The target is fructose-bisphosphatase from Mesangiospermae.

Target sequence: MTNEIILSSLQSSGKVAVVASEENDLPVWLCDDGPYVVVTDPLDGSRNIEVSIPTGTIFGIYDRLVELDQLPVEEKAQLNSLQSGSRLVAAGYVLYSSATIFCISFGAGTHGFTLDRSTGEFVLTHPSMQIPPRGQIYSVNDARYFDWPEGLKKYIDTIRQGKGQHPKKYSARYVCSLVADFHRTIIYGGVAMNPRDHLRLVYEANPLSFLAEQAGGRGSDGKTRILSIQPVKLHQRLPLFLGRMEDMLELESYGDVQQKVNPGYDV

Starting nanobody, numbered sequentially along the chain: QLQLVESGGGLVQAGGSLRLSCTASGSPYRMGWFRQGPGKEREFVAYIRVYDGKTYYADSVKGRFTISRDNAKNTLYLQMNSLKSEDTAVYYCAAIVSSSGEIYLVWGKGTRVTVSS

Computed backbone of the complex, before any changes:
């Protein structure tokens, strides 16, 4: 449902050449005259609906690569959707929670809006967001502890004891909703950690990393800046760590932080 | 820098056949043929995804042209059969390159095909 509403709205706008969605195997070419490429995860955290945990929409926007226009439609749609996150011209999310939050950046800071339900309008409530410089929160699914590499175990043990570069004990927060955990992180600081090869580069990691960078932070796979990674497949997965630049550099200094064992869990 | 060298162009009678070759100096994962006829814009002819062999053709050449690749020789081919005067053009080899976060086309210098009636 959310995917179909987004596709219909993008098509009717006439501004979007192609959309790539988590819910479609292939990108959809919409408009030969459209100057933009949209990548989106229309309903992030859909498993949370039954248990009333927040969900979200994530999106990124690129300029169309006009030099590809003469390619077959399937190929130009795919290649336009596989631009690195360093080429993003805009990115954002909508968080569906007790409040509806719209967060966006056009490359000049990250700004948050709150839906005023009495008027139906989004009101600017968080201009020029900056991830706090001294976070004291870490976020990770600790049920995965026995699958973690030693670098990640040491990093987390160090920061929760107050023995890291920031000499405060970090407290755990984990909602298991990517957009909600990221929104908390951009406001309160700290590190949101998804160490296994699971989240999607194109329409999850890239948009959120763009927003983080525009707020004084960084997205990392544990060793590499997310926005520098060249996508090779629309639905490819990777580890994702998001937070304040200083916290991300400290995490990366441990080296072995990517979870290599990725067992299937039903819940 | 990736370089593309075409060969095999020439003069041929209508209904005849010709085979174009393109040798790449690197290993692009997508390659194709484009052409530019007299007074016309450059247009798509045929395209191959190297890693899985999927091919695409312009409607005007389907059933007459066949694209293929010899991975060992790093060479792209276009077999052109049942040639028509409308096929007269300069044929360009092209490759898709991804470098420094950018995706773009690299072009060869072209090889001329003339189809006489």
């Amino acid at each position: 449902m959310t995917n179909e509403i987004i596709l219909s709205s993008l098509q009717s706008s006439g501004k979007v050449a192609v959309v790539a969605s988590e819910e479609n195997d292939l990108p959809v070419w919409l408009c030969d005259d459209g100057p933009y490429v949209v990548v989106t995860d229309p309903l992030d955290g859909s498993r949370n609906i039954e248990v009333s945990i927040p969900t979200g929409t994530i999106f990124g926007i690129y300029d169309r690569l006009v030099e590809l226009d003469q390619l077959p439609v399937e190929e130009k749609a795919q290649l336009n959707s596989l631009q690195s996150g360093s080429r993003l011209v805009a990115a954002g999310y909508v968080l569906y929670s007790s409040a509806t939050i719209f967060c966006i950046s056009f490359g000049a800071g990250t700004h948050g809006f709150t839906l005023d339900r009495s008027t139906g309008e989004f009101v600017l409530t968080h201009p020029s967001m900056q991830i706090p410089p001294r976070g004291q929160i870490y976020s990770v699914n600790d049920a995965r502890y026995f699958d973690w590499p030693e670098g990640l175990k040491k990093y987390i043990d160090t920061i929760r004891q107050g023995k890291g570069q920031h000499p405060k004990k970090y407290s755990a927060r984990y909602v298991c909703s990517l957009v909600a955990d990221f929104h908390r992180t951009i406001i309160y600081g700290g590190v949101a950690m998804n160490p296994r090869d699971h989240l999607r580069l194109v329409y999850e990691a890239n948009p959120l990393s763009f927003l983080a960078e525009q707020a004084g932070g960084r997205g990392s796979d544990g060793k590499t800046r997310i926005l520098s990674i060249q996508p090779v497949k629309l639905h490819q997965r990777l580890p994702l760590f998001l937070g304040r630049m200083e916290d991300m550099l400290e995490l990366e200094s441990y080296g072995d932080v990517q979870q290599k064992v990725n067992p299937g869990y039903d819940v | 820098q990736l370089q593309l060298v075409e060969s095999g162009g020439g003069l041929v009678q209508a209904g005849g056949s010709l085979r174009l070759s393109c040798t790449a100096s690197g290993s692009p994962y997508r390659m194709g043929w484009f052409r530019q006829g007299p007074g016309k814009e450059r247009e798509f002819v045929a395209y191959i995804r190297v890693y899985d062999g999927k091919t695409y053709y312009a409607d005007s050449v389907k059933g007459r042209f066949t694209i293929s690749r010899d991975n060992a020789k790093n060479t792209l081919y276009l077999q052109m059969n049942s040639l028509k005067s409308e096929d007269t053009a300069v044929y360009y080899c092209a490759a898709i390159v991804s470098s420094s976060g950018e995706i773009y086309l690299v072009w060869g210098k072209g090889t001329r095909v003339t189809v006489s009636s």

All structures and outcomes here are computed predictions, untested by experiment.

In the first step, Ser98→Ile/Gly101→Leu is predicted to reduce affinity compared with the parent, meaning the best design so far. Ile98 still touches target Gln230 but cannot make serine's hydrogen bond, while Leu101 only grazes the surface. Binder Glu102 also loses its salt bridge to target Arg87. Neither mutation is kept.

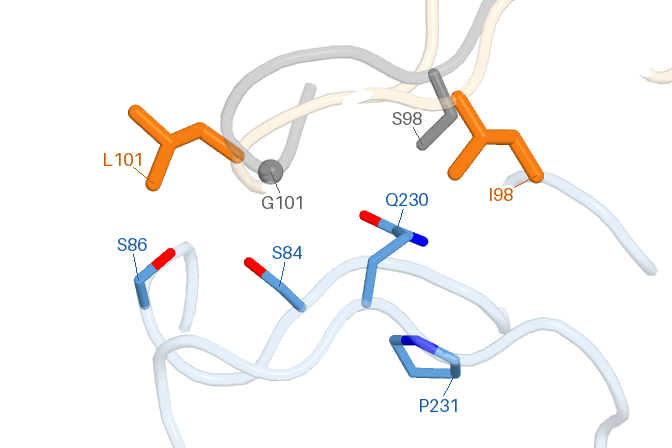
Ser98→Ile/Gly101→Leu, with old side chains in gray, new ones in orange, and target Ser84, Ser86, Gln230 and Pro231 in blue. Throughout, dashed lines are the polar contacts of just the one model drawn; only those that persist from model to model count as bonds in the text.

The predicted affinity of Gly101→Leu alone, set against the same parent, comes out behind. Leucine gains no firm contact, and the binder loses both Ser98's hydrogen bond to target Gln230 and Glu102's salt bridge. In this setting, the added bulk seems to disturb its neighbors, and the parent stays.

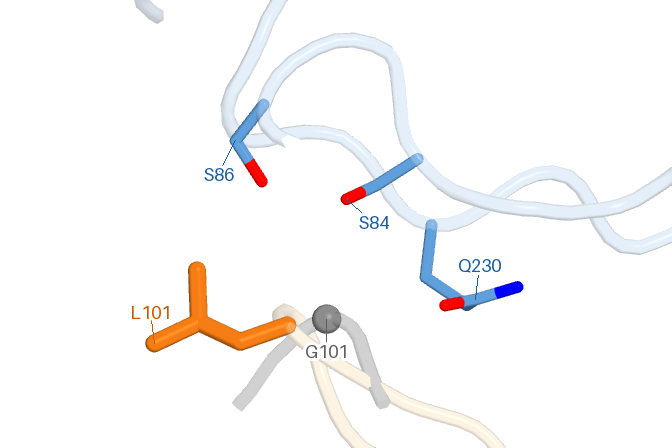
Gly101→Leu beside target Ser84, Ser86 and Gln230.

For Tyr47→Phe/Gly101→Asn, the computed binding verdict is unfavorable. Tyr47 lies against target Leu71, Pro72 and Glu75 and hydrogen-bonds to the glutamate. Phenylalanine, lacking the hydroxyl, retains only Leu71. The nanobody also sits differently, with Asn101 brushing target Val232 and Lys233, so either mutation could be responsible. Both are dropped.

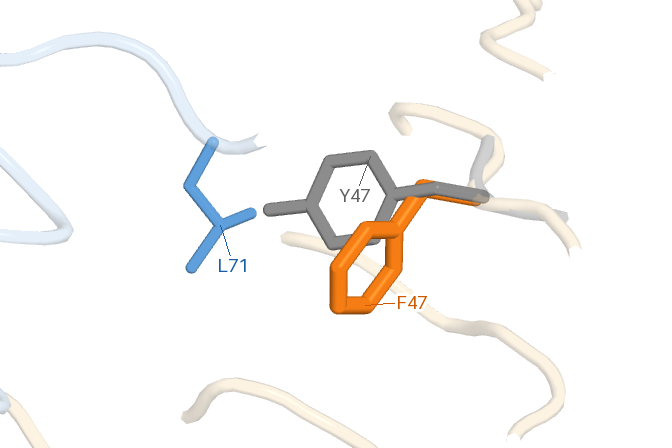
Tyr47→Phe near target Leu71, with the old binder laid onto the new pose.

According to the structural model, Ile96→Trp greatly decreases binding. Ile96 rests against target Leu79, whereas the tryptophan variant cannot be placed reliably. The large ring may not fit, though there are no dependable contacts to confirm this. Isoleucine stays.

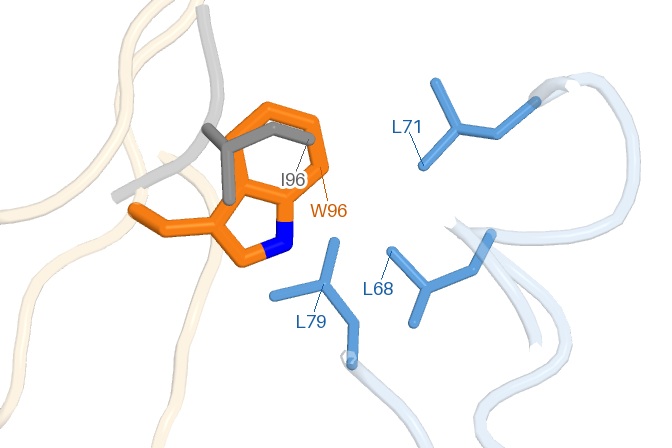
Ile96→Trp with target Leu68, Leu71 and Leu79.

Per the model, Ile96→Phe/Gly101→Tyr probably impairs recognition of the target. Again no trustworthy binding arrangement emerges. This is consistent with limited room for an aromatic ring at binder position 96, but Tyr101 may contribute too. The parent is unchanged.

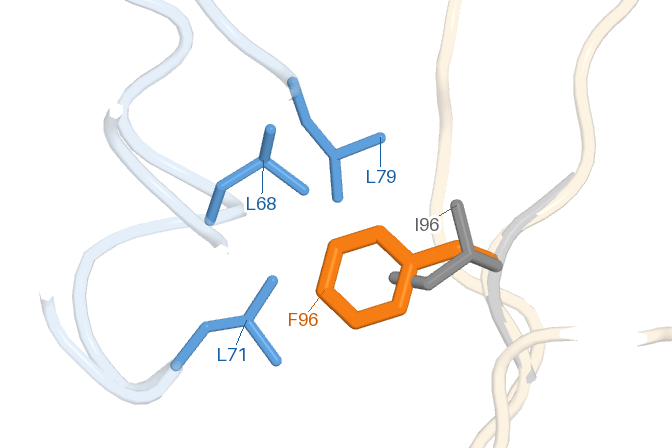
Ile96→Phe with target Leu68, Leu71 and Leu79, the variant laid onto the parent's pose.

Gly101→Leu/Glu102→Arg/Tyr104→Gln is predicted to enhance affinity over the parent. Leu101 now meets target Ser228 and makes a backbone hydrogen bond to target Ser84. Arg102 replaces a salt bridge with a like charge near target Arg87, normally a cost, and Gln104 gives up tyrosine's faint contact with target Glu67. Since Leu101 alone is unfavorable, its new contacts seem to depend on the accompanying mutations. All three are carried forward.

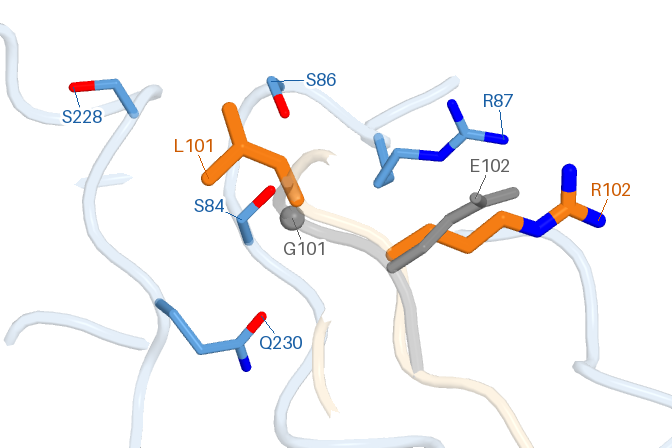
Gly101→Leu/Glu102→Arg among target Ser84, Ser86, Arg87, Ser228 and Gln230.

The modelled affinity of the Ile96→Val variant comes out ahead of this new parent. Valine, one carbon smaller, preserves the contact with target Leu79, and binder Leu105 now reaches target Leu71. Trimming the side chain may let these hydrophobic surfaces settle together, which would also fit the poor showing of the aromatic rings. Val96 is kept.

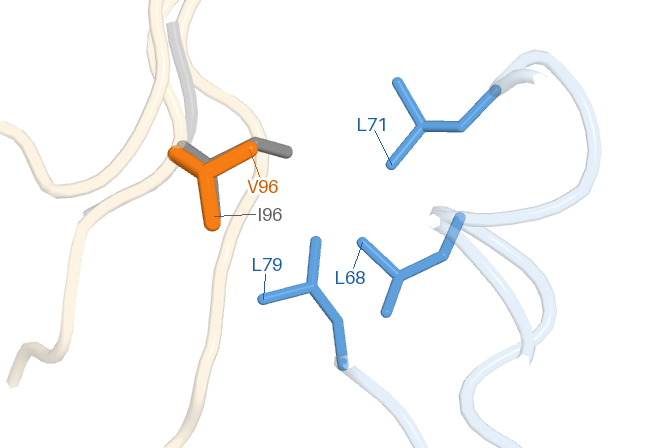
Ile96→Val with target Leu68, Leu71 and Leu79.

For Tyr51→Asp/Ser100→Asp, the predicted binding verdict is favorable. Tyr51's contact with target Lys233 disappears, and neither aspartate has a steady partner, just as Ser100 has none in the parent. The contacts do not explain the gain. Both mutations join the parent.

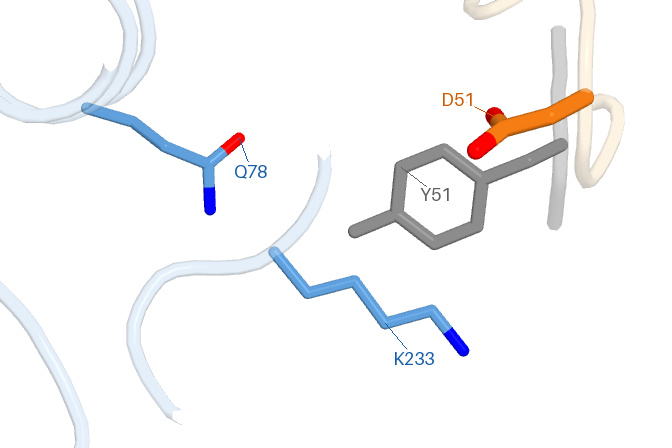
Tyr51→Asp near target Gln78 and Lys233.

According to the model, Arg30→Leu/Tyr56→Arg/Leu105→Lys sharply decreases binding. Leu30 touches target Leu71 and Glu75 but cannot replace arginine's salt bridge to Glu75. Arg56 contacts target Pro72 and loses tyrosine's hydrogen bond to that same glutamate. Lys105 trades packing against target Leu71 for a hydrogen bond to the backbone of target Glu67. Depriving Glu75 of polar partners is a plausible cause, though this step isolates no mutation. None is retained.

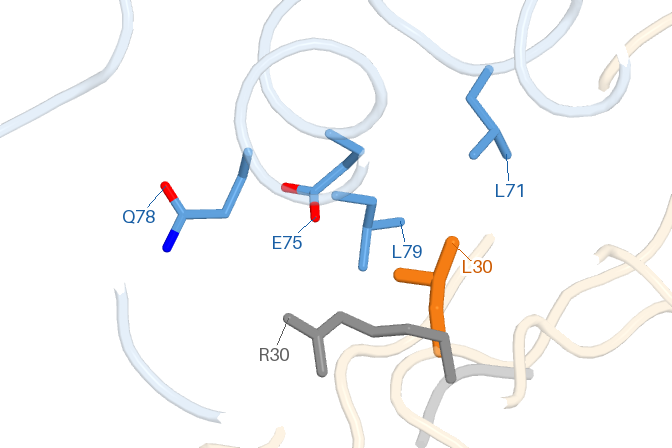
Arg30→Leu with target Leu71, Glu75, Gln78 and Leu79.

Per the model, Ser98→Ile/Leu101→Gly probably leaves recognition about intact. Ile98 keeps contact with target Gln230 without the hydrogen bond. Gly101 gives up leucine's hold on target Ser84 and Ser228, and binder Ile103 leaves target Leu82. Either these contacts matter little or the mutations offset each other. The parent stays, with Ser98 and Leu101.

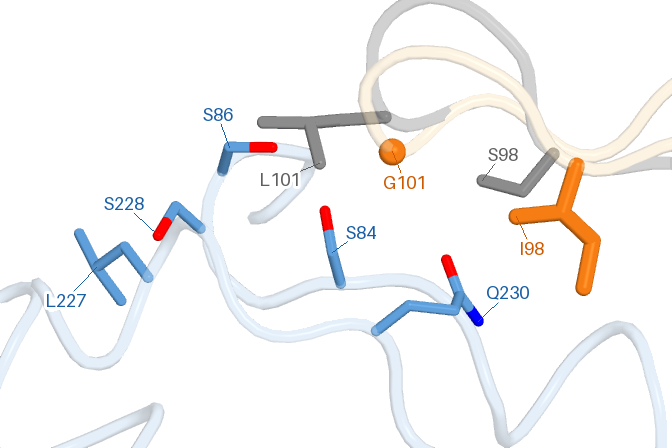
Ser98→Ile/Leu101→Gly beside target Ser84, Ser86, Leu227, Ser228 and Gln230.

Tyr29→Ile/Ser98→Ile, compared with the parent, is predicted to enhance affinity. Tyr29 and Ser98 both contact target Gln230 in the parent. After the change, Ile98 lies against it, while Ile29 only skims target Leu79. Binder Leu105 also gains contact with target Glu67. Serine's hydrogen bond appears dispensable, but Ile98 has now featured in worse, level and better variants, so the credit belongs to the pair. Both are carried forward.

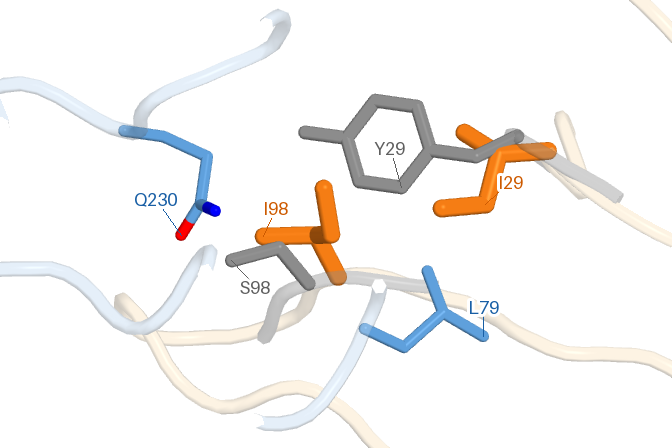
Tyr29→Ile/Ser98→Ile with target Leu79 and Gln230.

The computed affinity of the Tyr47→Trp/Tyr56→Lys variant comes out about even with the parent. Trp47 loses target Pro72 but retains target Leu71 and the hydrogen bond to target Glu75, which its ring nitrogen can donate. Lys56 swaps tyrosine's hydrogen bond to target Glu74 for a salt bridge and still touches Pro72. Both replacements seem to preserve the polar role of the originals, but neither is adopted.

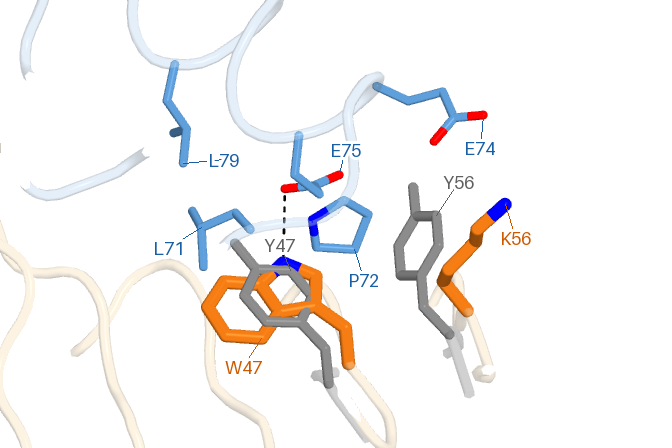
Tyr47→Trp/Tyr56→Lys with target Leu71, Pro72, Glu74, Glu75 and Leu79.

For Arg49→Gln, the modelled binding verdict is unfavorable. Arginine forms salt bridges with target Glu74 and Glu75 and hydrogen-bonds to target Gln78, whereas glutamine offers only a hydrogen bond to Glu75. This single mutation suggests that a shorter, neutral donor cannot replace a long, positive side chain at this acidic patch. Arg49 stays.

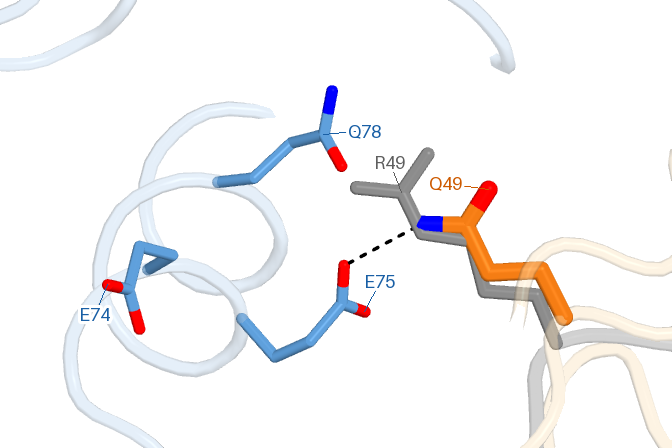
Arg49→Gln facing target Glu74, Glu75 and Gln78.

According to the structural model, Lys54→Ala/Ile98→Gly greatly decreases binding. Alanine removes the salt bridge to target Glu74, and glycine leaves almost no contact with target Gln230. Binder Tyr56 and Leu105 also lose contact with target Pro72 and Glu67, respectively. Weakening separate parts of the interface at once may explain the large drop, but each mutation's share is unknown. Both are discarded.

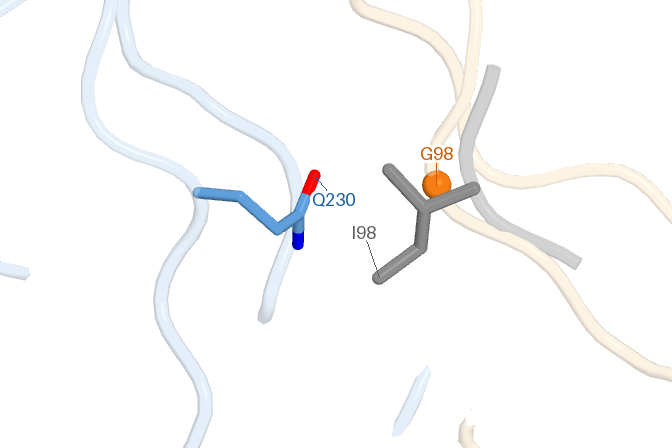
Ile98→Gly beside target Gln230.

The best design overall carries Tyr29→Ile/Tyr51→Asp/Ile96→Val/Ser98→Ile/Ser100→Asp/Gly101→Leu/Glu102→Arg/Tyr104→Gln. It is predicted to bind far better than the starting nanobody, with a confidently modelled interface.

Final sequence: QLQLVESGGGLVQAGGSLRLSCTASGSPIRMGWFRQGPGKEREFVAYIRVDDGKTYYADSVKGRFTISRDNAKNTLYLQMNSLKSEDTAVYYCAAVVISDLRIQLVWGKGTRVTVSS

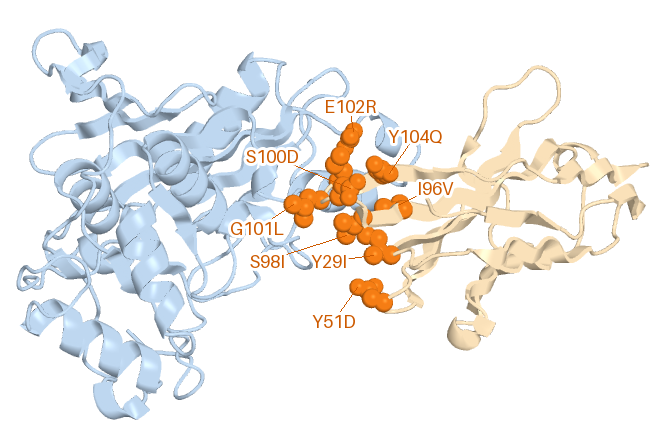
The final complex, with the target in pale blue, the binder in pale orange, and side chains that differ from the start as orange spheres.

The predictions favor a binder that surrounds target Glu74 and Glu75 with positive charges and hydrogen-bond donors. Binder Arg30, Arg49 and Lys54 supply the salt bridges, with Arg49 supported most directly. Binder Tyr47 and Tyr56 add hydrogen bonds while covering target Leu71 and Pro72, and tryptophan and lysine, respectively, are tolerated there as a pair.

Against target Leu79, the predictions favor a compact hydrophobic residue at binder position 96, valine over isoleucine. Binder Ile98 against target Gln230 is favored together with Ile29, and binder Leu101 against target Ser84 and Ser228 together with Arg102 and Gln104. The binder's Asp51/Asp100 pair helps without any steady contact.

They argue against aromatic bulk at binder position 96, against introducing Leu101 on its own, and against stripping charged or hydrogen-bonding partners from target Glu74 and Glu75.